Designing a minibinder for dynein light chain

How does a small protein grip a site that is part strand edge, part aromatic surface and part charged helix? The strand offers backbone hydrogen bonds, the rings favor nonpolar company, and the helix's arginines, lysine and glutamates need polar partners to replace the water they lose. The target is dynein light chain from Cyclophyllidea.

Target sequence: MKMASRYNRGRHSGKVYDITISIADMSKKMQDFIIEQVVECLNKGWHPKKMCRFIRERCNEKYGPSWDCFVSREYYGSFAYVPRHLIGFELNGLSFLIFKGT

Starting binder, 84 residues: MQLKAKVVASELKDEKGEKELEILIEIIGEGSYFSSSFRLSEKEKAKAKARSVIKKVARNIGADSVLVIWEGKFGKEAETLYIN

Backbone model:
Amino acid sequence: MKMASRYNRGRHSGKVYDITISIADMSKKMQDFIIEQVVECLNKGWHPKKMCRFIRERCNEKYGPSWDCFVSREYYGSFAYVPRHLIGFELNGLSFLIFKGT
Amino acid sequence: MQLKAKVVASELKDEKGEKELEILIEIIGEGSYFSSSFRLSEKEKAKAKARSVIKKVARNIGADSVLVIWEGKFGKEAETLYIN
Repeated sequence: MKMASRYNRGRHSGKVYDITISIADMSKKMQDFIIEQVVECLNKGWHPKKMCRFIRERCNEKYGPSWDCFVSREYYGSFAYVPRHLIGFELNGLSFLIFKGT
Repeated sequence: MQLKAKVVASELKDEKGEKELEILIEIIGEGSYFSSSFRLSEKEKAKAKARSVIKKVARNIGADSVLVIWEGKFGKEAETLYIN
């Protein structure tokens, strides 16, 4: 276990979201960008599958292809990824893993 | 256990106006979801890459097989990939 951090982000209409970063091999700027996209999805009330699609598309646009998204309730997967391009976080009882695939 | 995957090919143009395929892969398991995308111009190479991605995900999850639905520019067809 490397490092875990927790923070609340993206107050909109008085809402505060509890997003816990469980692992990050990623620059702080890139982490902030991804969390901003997560908050935007939450403000729109999107379900996890739509969140994944949106966040991947935004990452592809900003940082180049090809970004992957894995969501699970109880499963941890280990995926090969481009170094410095992986973040894992927990939200609403779900584990999200977003990374640039090799 | 068996996963379900959908692989959709859409036609688009690259920066030079050349024909290209955008491939979207979605894999749905019991309590899990994975998605990925990439671009390639050749259909058979795109299918091969999609199969490779699907097999890697299935192995990670521990699935025995994947029912793959090909759609869009691939045509509509189904295929079962066995994971060993």

At the start, the binder's third strand pairs with the target's backbone at Cys69 and Val71, and its helix meets the target's Phe70 and Phe79. Structures and outcomes alike are computed, so every effect here reflects a modelled interface rather than a measurement. Each candidate is made from, and compared with, the best design so far, called the baseline. Edited residues always belong to the binder, and the residues they touch to the target.

1. What happens with Glu26 to Leu, Ile28 to Leu and Ser37 to Gln? Glu26 has no regular partner, Ile28 grazes the target's Lys49, and Ser37 hydrogen-bonds to Arg56 and Ser66. Prediction: this is a much poorer predicted binder, with no reliable placement on the target. Glutamine may be too long to reproduce serine's bonding, though any of the edits could contribute.

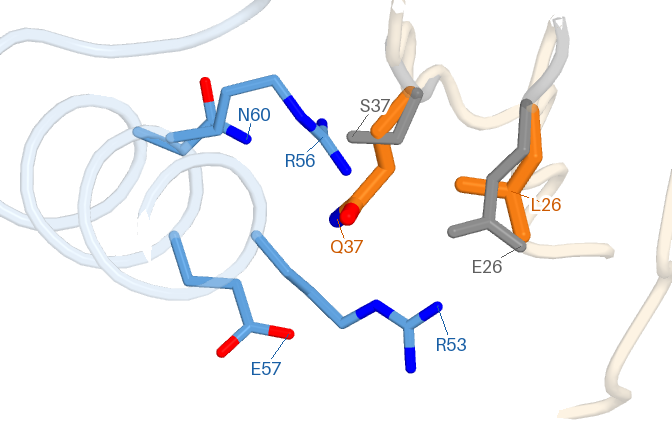
Ser37 to Gln and Glu26 to Leu, laid onto the baseline pose, with old side chains gray, new ones orange and target Arg53, Arg56, Glu57 and Asn60 blue. Only one of the repeated predictions is pictured each time, with dashes for its possible hydrogen bonds; some don't hold up in repeat predictions, and the text doesn't count them.

2. How do Asn60 to Glu, Ile61 to Leu and Ile83 to Glu fare? In the binder's helix, Asn60 bonds to Ser78's backbone and rests on Phe79, while Ile61 touches Phe70. Ile83 makes no lasting contact. Prediction: the candidate matches the baseline in silico. Both helix replacements keep those partners, which probably explains the tie.

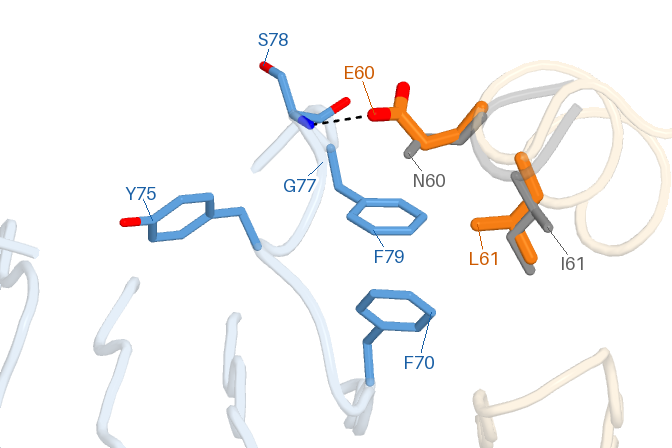
Asn60 to Glu and Ile61 to Leu near target Phe70, Ser78 and Phe79.

3. What about Ser35 to Thr, Asn60 to Arg and Ile61 to Leu? Ser35, in the pairing strand, bonds to Arg56 and Cys69's backbone; the helix residues touch Ser78, Phe79 and Phe70. Prediction: predicted binding is about the same. Threonine retains a hydroxyl and serine's bonds. The pose shifts, and new salt bridges from binder Glu22 to target Arg53 and Arg56 may offset lost contacts along the strand.

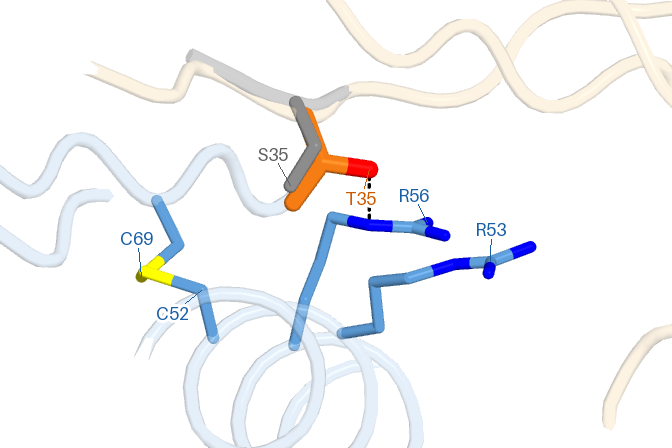
Ser35 to Thr among target Cys52, Arg53, Arg56 and Cys69.

4. What follows from Ser35 to Ala, Ser37 to His and Asn60 to Gln? Both serines hydrogen-bond to the target's Arg56, and Asn60 to Ser78. Prediction: the candidate underperforms badly in silico. Alanine cannot bond to Arg56, histidine reaches it but loses the Ser66 bond, and glutamine leaves Ser78 as the pose moves. These polar losses probably add up.

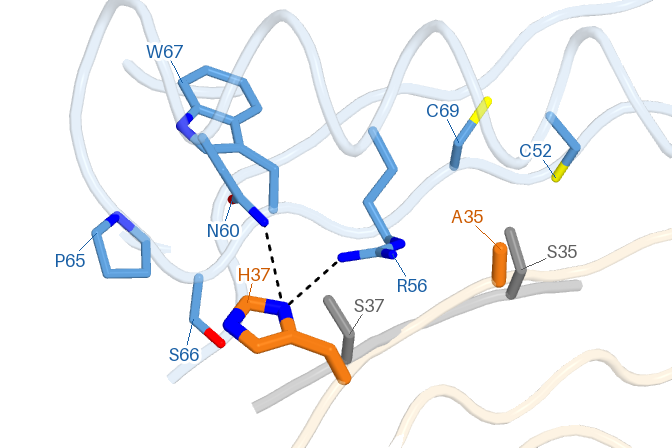
Ser37 to His and Ser35 to Ala beside target Cys52, Arg56 and Ser66.

5. Do Glu15 to Lys and Lys76 to Asn matter? Both sit in loops without lasting target contact. Prediction: the result is a poorer predicted binder. Neither replacement engages the target, so the contacts leave this unexplained.

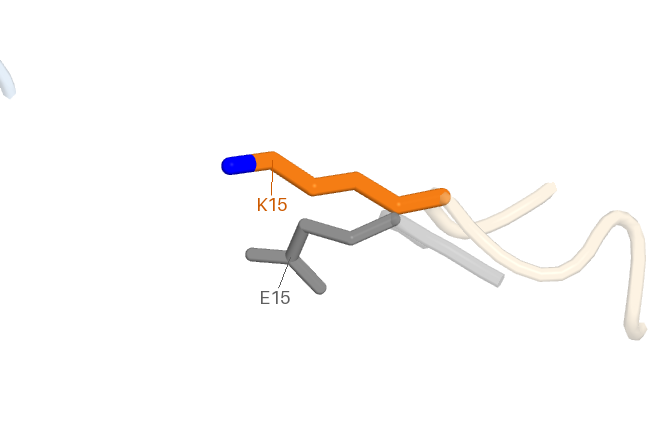
Glu15 to Lys, with no target residue close enough to draw.

6. Where do Tyr33 to Ile and Ser35 to Asn lead? Tyr33 lies against the target's Lys49 and Cys52 and pairs with Val71's backbone; Ser35 bonds to Arg56 and Cys69. Prediction: the candidate falls far behind in silico, and its position is uncertain. Isoleucine suits strands but lacks a broad ring to cover lysine's hydrocarbon stem, a plausible cost that cannot be separated from the asparagine's.

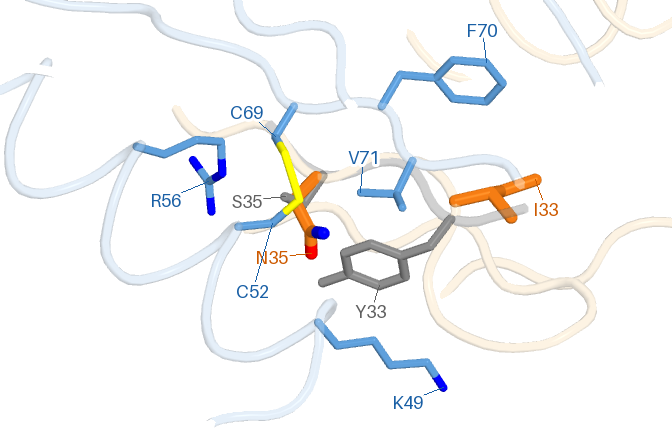
Tyr33 to Ile and Ser35 to Asn, overlaid on the baseline pose by target Lys49, Cys52 and Arg56.

7. What comes of Glu20 to Tyr, Ile28 to Leu and Ser32 to Ile? Glu20, on the second strand, has no regular partner, Ile28 brushes the target's Lys49, and Ser32 touches Phe70 and Ser72. Prediction: this is a better predicted binder and becomes the baseline. In a shifted pose, Tyr20 hydrogen-bonds to the target's Arg56 and Glu57, Ile32 keeps serine's neighbors, and Leu28 sits clear. Tyrosine's reach and a greasier partner for Phe70 may both help. The binder's Glu15 now touches target Glu61.

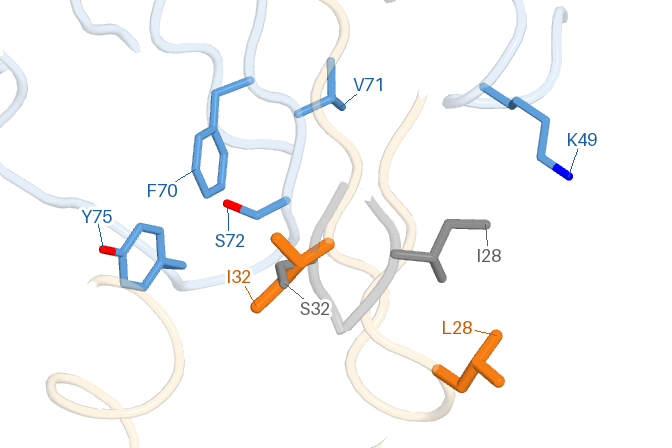
Ser32 to Ile and Ile28 to Leu with target Lys49, Phe70 and Ser72.

8. How about Phe34 to Ala, Ser35 to Ile and Asn60 to Tyr? Phe34 covers Asp68 and Phe70, Ser35 bonds to Arg56 and Cys69, and Asn60 now only skims Tyr75 and Tyr76. Prediction: a far poorer predicted binder results, without a trustworthy docked arrangement. Removing the ring probably leaves a hollow beside Phe70, although the other edits may share the blame.

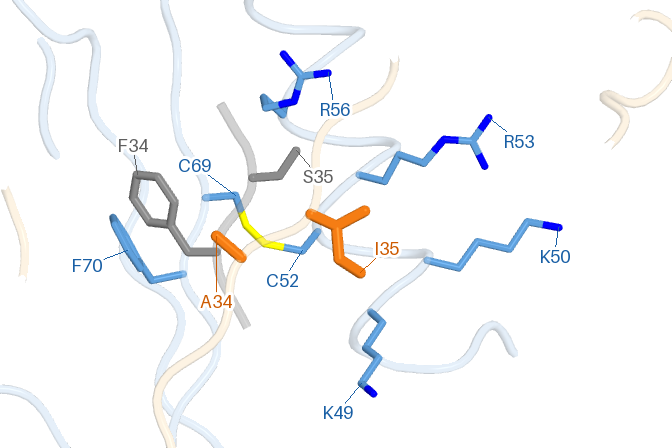
Ser35 to Ile and Phe34 to Ala near target Cys52, Arg56 and Phe70.

9. What do Tyr20 to Phe, Glu26 to Asn and Phe34 to Leu do? Tyr20 bonds to the target's Arg56 and Glu57, Glu26 now forms a salt bridge with its Lys49, and Phe34 covers Asp68 and Phe70. Prediction: the candidate underperforms by a wide margin in silico. Without the hydroxyl and the charge, those polar links vanish, while leucine keeps Phe70 but leaves Asp68. Each loss could contribute.

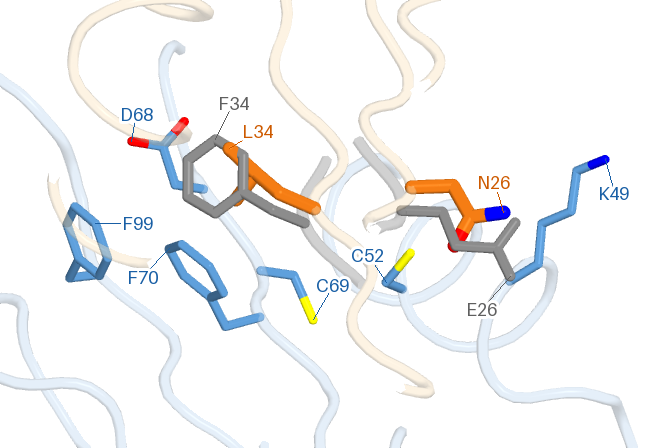
Phe34 to Leu and Glu26 to Asn with target Lys49, Asp68 and Phe70.

10. What is the effect of Glu15 to Ala and Ser35 to Phe? Glu15 touches the target's Glu61, and Ser35 touches Cys52 and bonds to Arg56 and Cys69. Prediction: the two designs are level in silico. Backbone pairing survives, and the ring spreads over the target's Lys49, Cys52 and Arg56. That packing may compensate for the hydrogen bonds to Arg56 lost by binder positions 20 and 35.

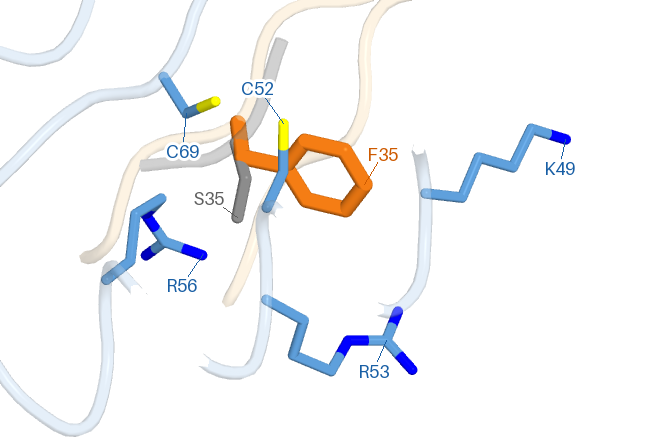
Ser35 to Phe among target Lys49, Cys52 and Arg56.

11. What happens with Glu15 to Lys and Leu24 to Met? Glu15 lies against the target's Glu61, and Leu24 against its Lys49. Prediction: the candidate outperforms the baseline in silico and replaces it. Lys15 forms a salt bridge with Glu61, despite the target's nearby Arg58, and Met24 keeps leucine's contact. Opposite charges are the likeliest benefit, though methionine's share is unknown. In candidate 5, the same lysine has no partner within reach.

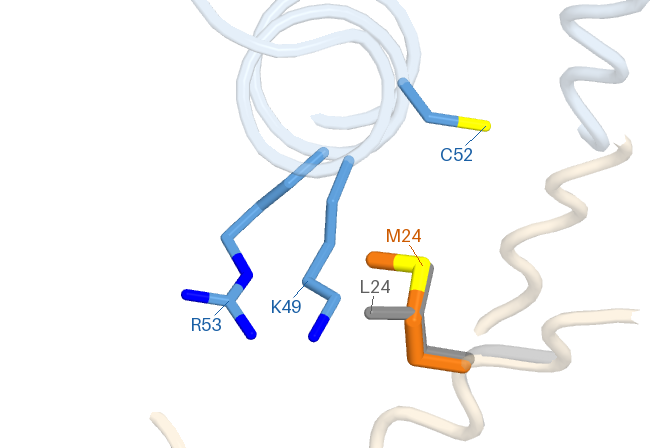
Leu24 to Met beside target Lys49, Cys52 and Arg53.

12. How do Glu26 to Tyr, Ile32 to Val and Tyr33 to Phe compare? Glu26 now just grazes the target's Lys49, Ile32 touches Phe70 and Ser72, and Tyr33 covers His47, Pro48 and Lys49. Prediction: little changes in silico. Both new rings meet Lys49, and valine keeps isoleucine's partners. The hydroxyl at position 33 therefore seems dispensable.

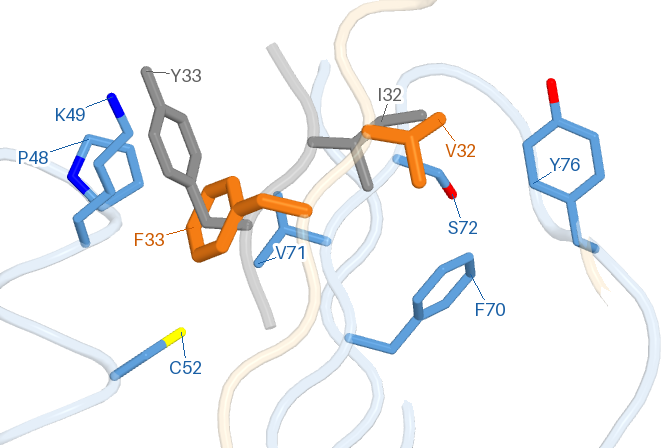
Tyr33 to Phe and Ile32 to Val with target Pro48, Lys49, Phe70 and Ser72.

13. What follows from Ser35 to Ala, Ser37 to Arg and Val57 to Glu? Ser35 bonds to Arg56, Ser37 to the target's Asn60 and Ser66, and Val57 rests on Phe70. Prediction: this is a much poorer predicted binder, with no dependable binding mode. Arginine beside the target's Arg56 could be repelled, and burying glutamate against Phe70 would be costly.

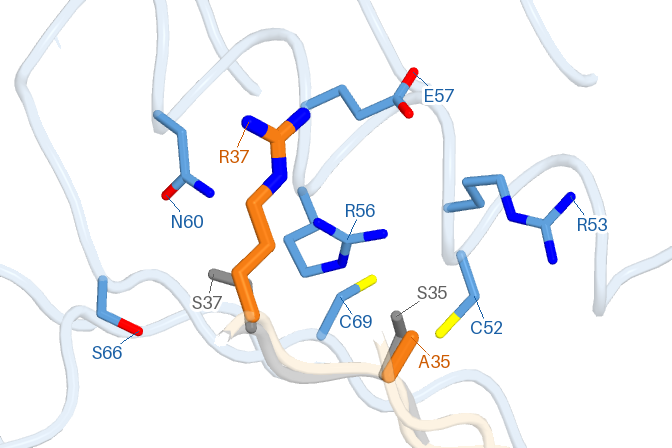
Ser35 to Ala and Ser37 to Arg, overlaid on the baseline pose near target Arg56, Asn60 and Ser66.

14. What about Tyr20 to Thr and Ser35 to Met? Both original side chains hydrogen-bond to the target's Arg56, and Tyr20 also to its Glu57. Prediction: the candidate underperforms in silico. Methionine lies along Cys52, Arg53 and Arg56, but threonine appears too short to reach the target. Binder Glu22 also loses its salt bridge to Arg56, another possible cost.

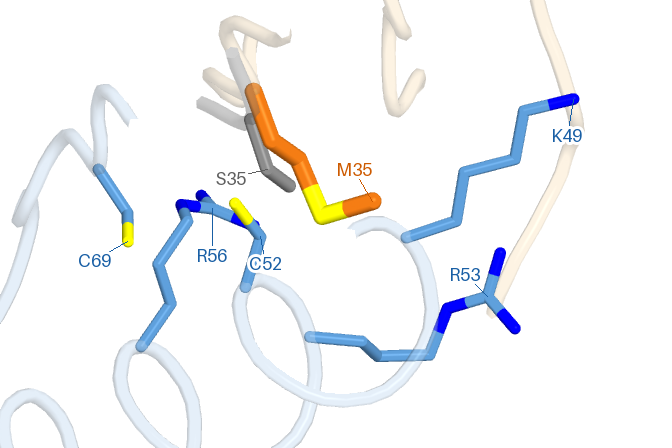
Ser35 to Met among target Cys52, Arg53 and Arg56.

15. Where do Leu12 to Gln, Lys15 to Arg and Val53 to Ile lead? Leu12 touches the target's Arg53, Lys15 pairs with its Glu61, and Val53 meets Phe70. Prediction: they give an equivalent predicted binder. Isoleucine adds contact with Phe79, and all those earlier partners remain, suggesting that either positive side chain serves at position 15.

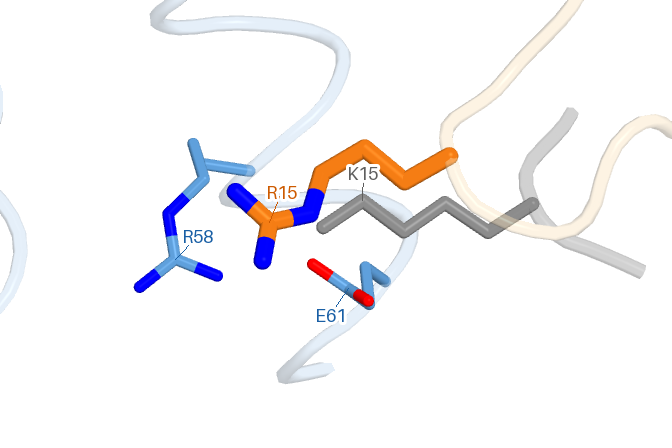
Lys15 to Arg near target Arg58 and Glu61.

16. What comes of Glu22 to Thr, Ser35 to Leu and Val57 to Ile? Glu22 forms salt bridges with the target's Arg53 and Arg56, Ser35 also bonds to Arg56, and Val57 touches Phe70. Prediction: the candidate trails far behind in silico and cannot be placed with confidence. Depriving the arginines of a counter-charge is a likely cause. Bulk at position 35 is a weaker explanation, given the phenylalanine in candidate 10.

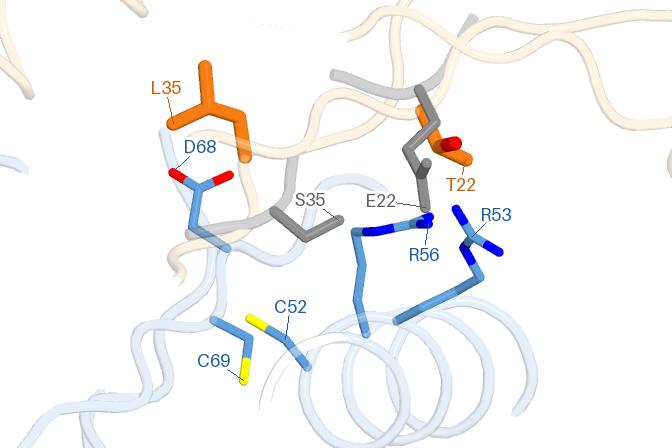
Ser35 to Leu and Glu22 to Thr, overlaid on the baseline pose by target Cys52, Arg53 and Arg56.

17. What do Asn60 to Lys, Ile61 to Leu and Leu67 to Lys do? Asn60 touches the target's Tyr76, while the other two have no regular partner. Prediction: a better predicted binder emerges and becomes the baseline. Lys60 and Leu61 both lie against Tyr76, and Lys67 stays clear. Fuller coverage of that ring may help, though Leu61 brings no gain in candidates 2 and 3, with other companions and poses.

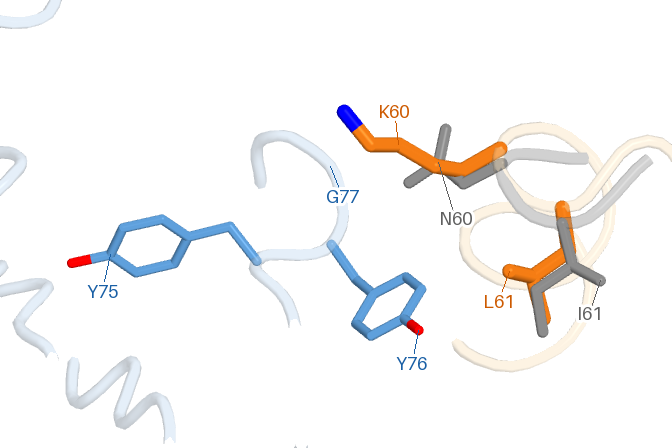
Asn60 to Lys and Ile61 to Leu beside target Tyr75, Tyr76 and Gly77.

18. How do Leu12 to Met, Glu26 to Arg and Leu61 to Asn fare? Leu12 touches the target's Arg53, Glu26 brushes its Lys49, and Leu61 rests on Tyr76. Prediction: the candidate ties in silico. Methionine makes only light contact and arginine no lasting one, while asparagine hydrogen-bonds to Tyr76, perhaps making up for leucine's packing.

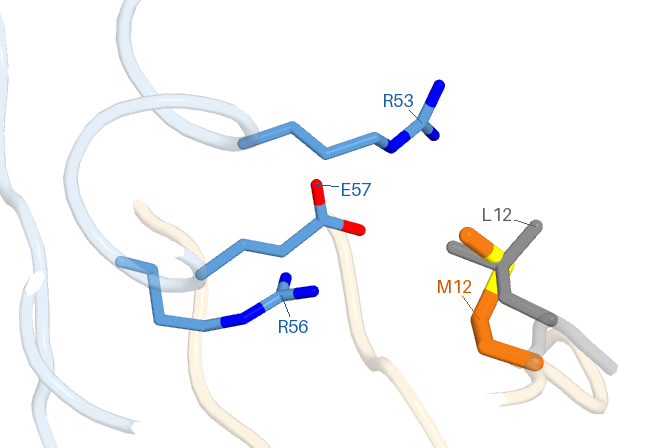
Leu12 to Met near target Arg53, Arg56 and Glu57.

The overall best is candidate 17, which also carries the edits of candidates 7 and 11. It is a far better predicted binder than the start, with a confidently modelled interface.

Final sequence: MQLKAKVVASELKDKKGEKYLEIMIEILGEGIYFSSSFRLSEKEKAKAKARSVIKKVARKLGADSVKVIWEGKFGKEAETLYIN

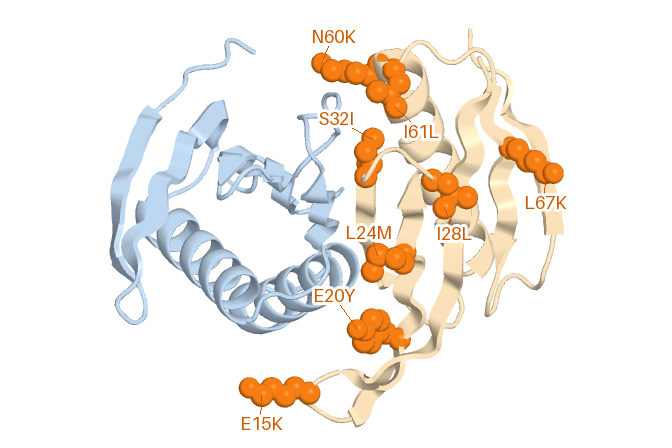
The final complex, with the target pale blue, the binder pale orange and side chains that differ from the start as orange spheres.

So what does this target want? The predictions favor a strand that pairs with its Cys69 and Val71, carrying a branched nonpolar residue at binder position 32, an aromatic ring at 33, phenylalanine at 34 and serine at 37. Serine at 35 bonds to the target's Arg56; threonine and phenylalanine appear tolerated, so size alone sets no rule there.

Facing the target's charged helix, the predictions favor binder Glu22 for the arginines, Tyr20 for Arg56 and Glu57, and a positive residue at 15 for Glu61. On the aromatic side, they favor binder Val53, Val57, Lys60 and Leu61 covering the target's Phe70, Phe79 and Tyr76, with some latitude at 53 and 61.

They argue against removing the binder's rings at 33 and 34, enlarging Ser37, replacing Tyr20 or Glu22, and putting charge at 57. Because the edits always come in groups, each of these preferences remains an inference.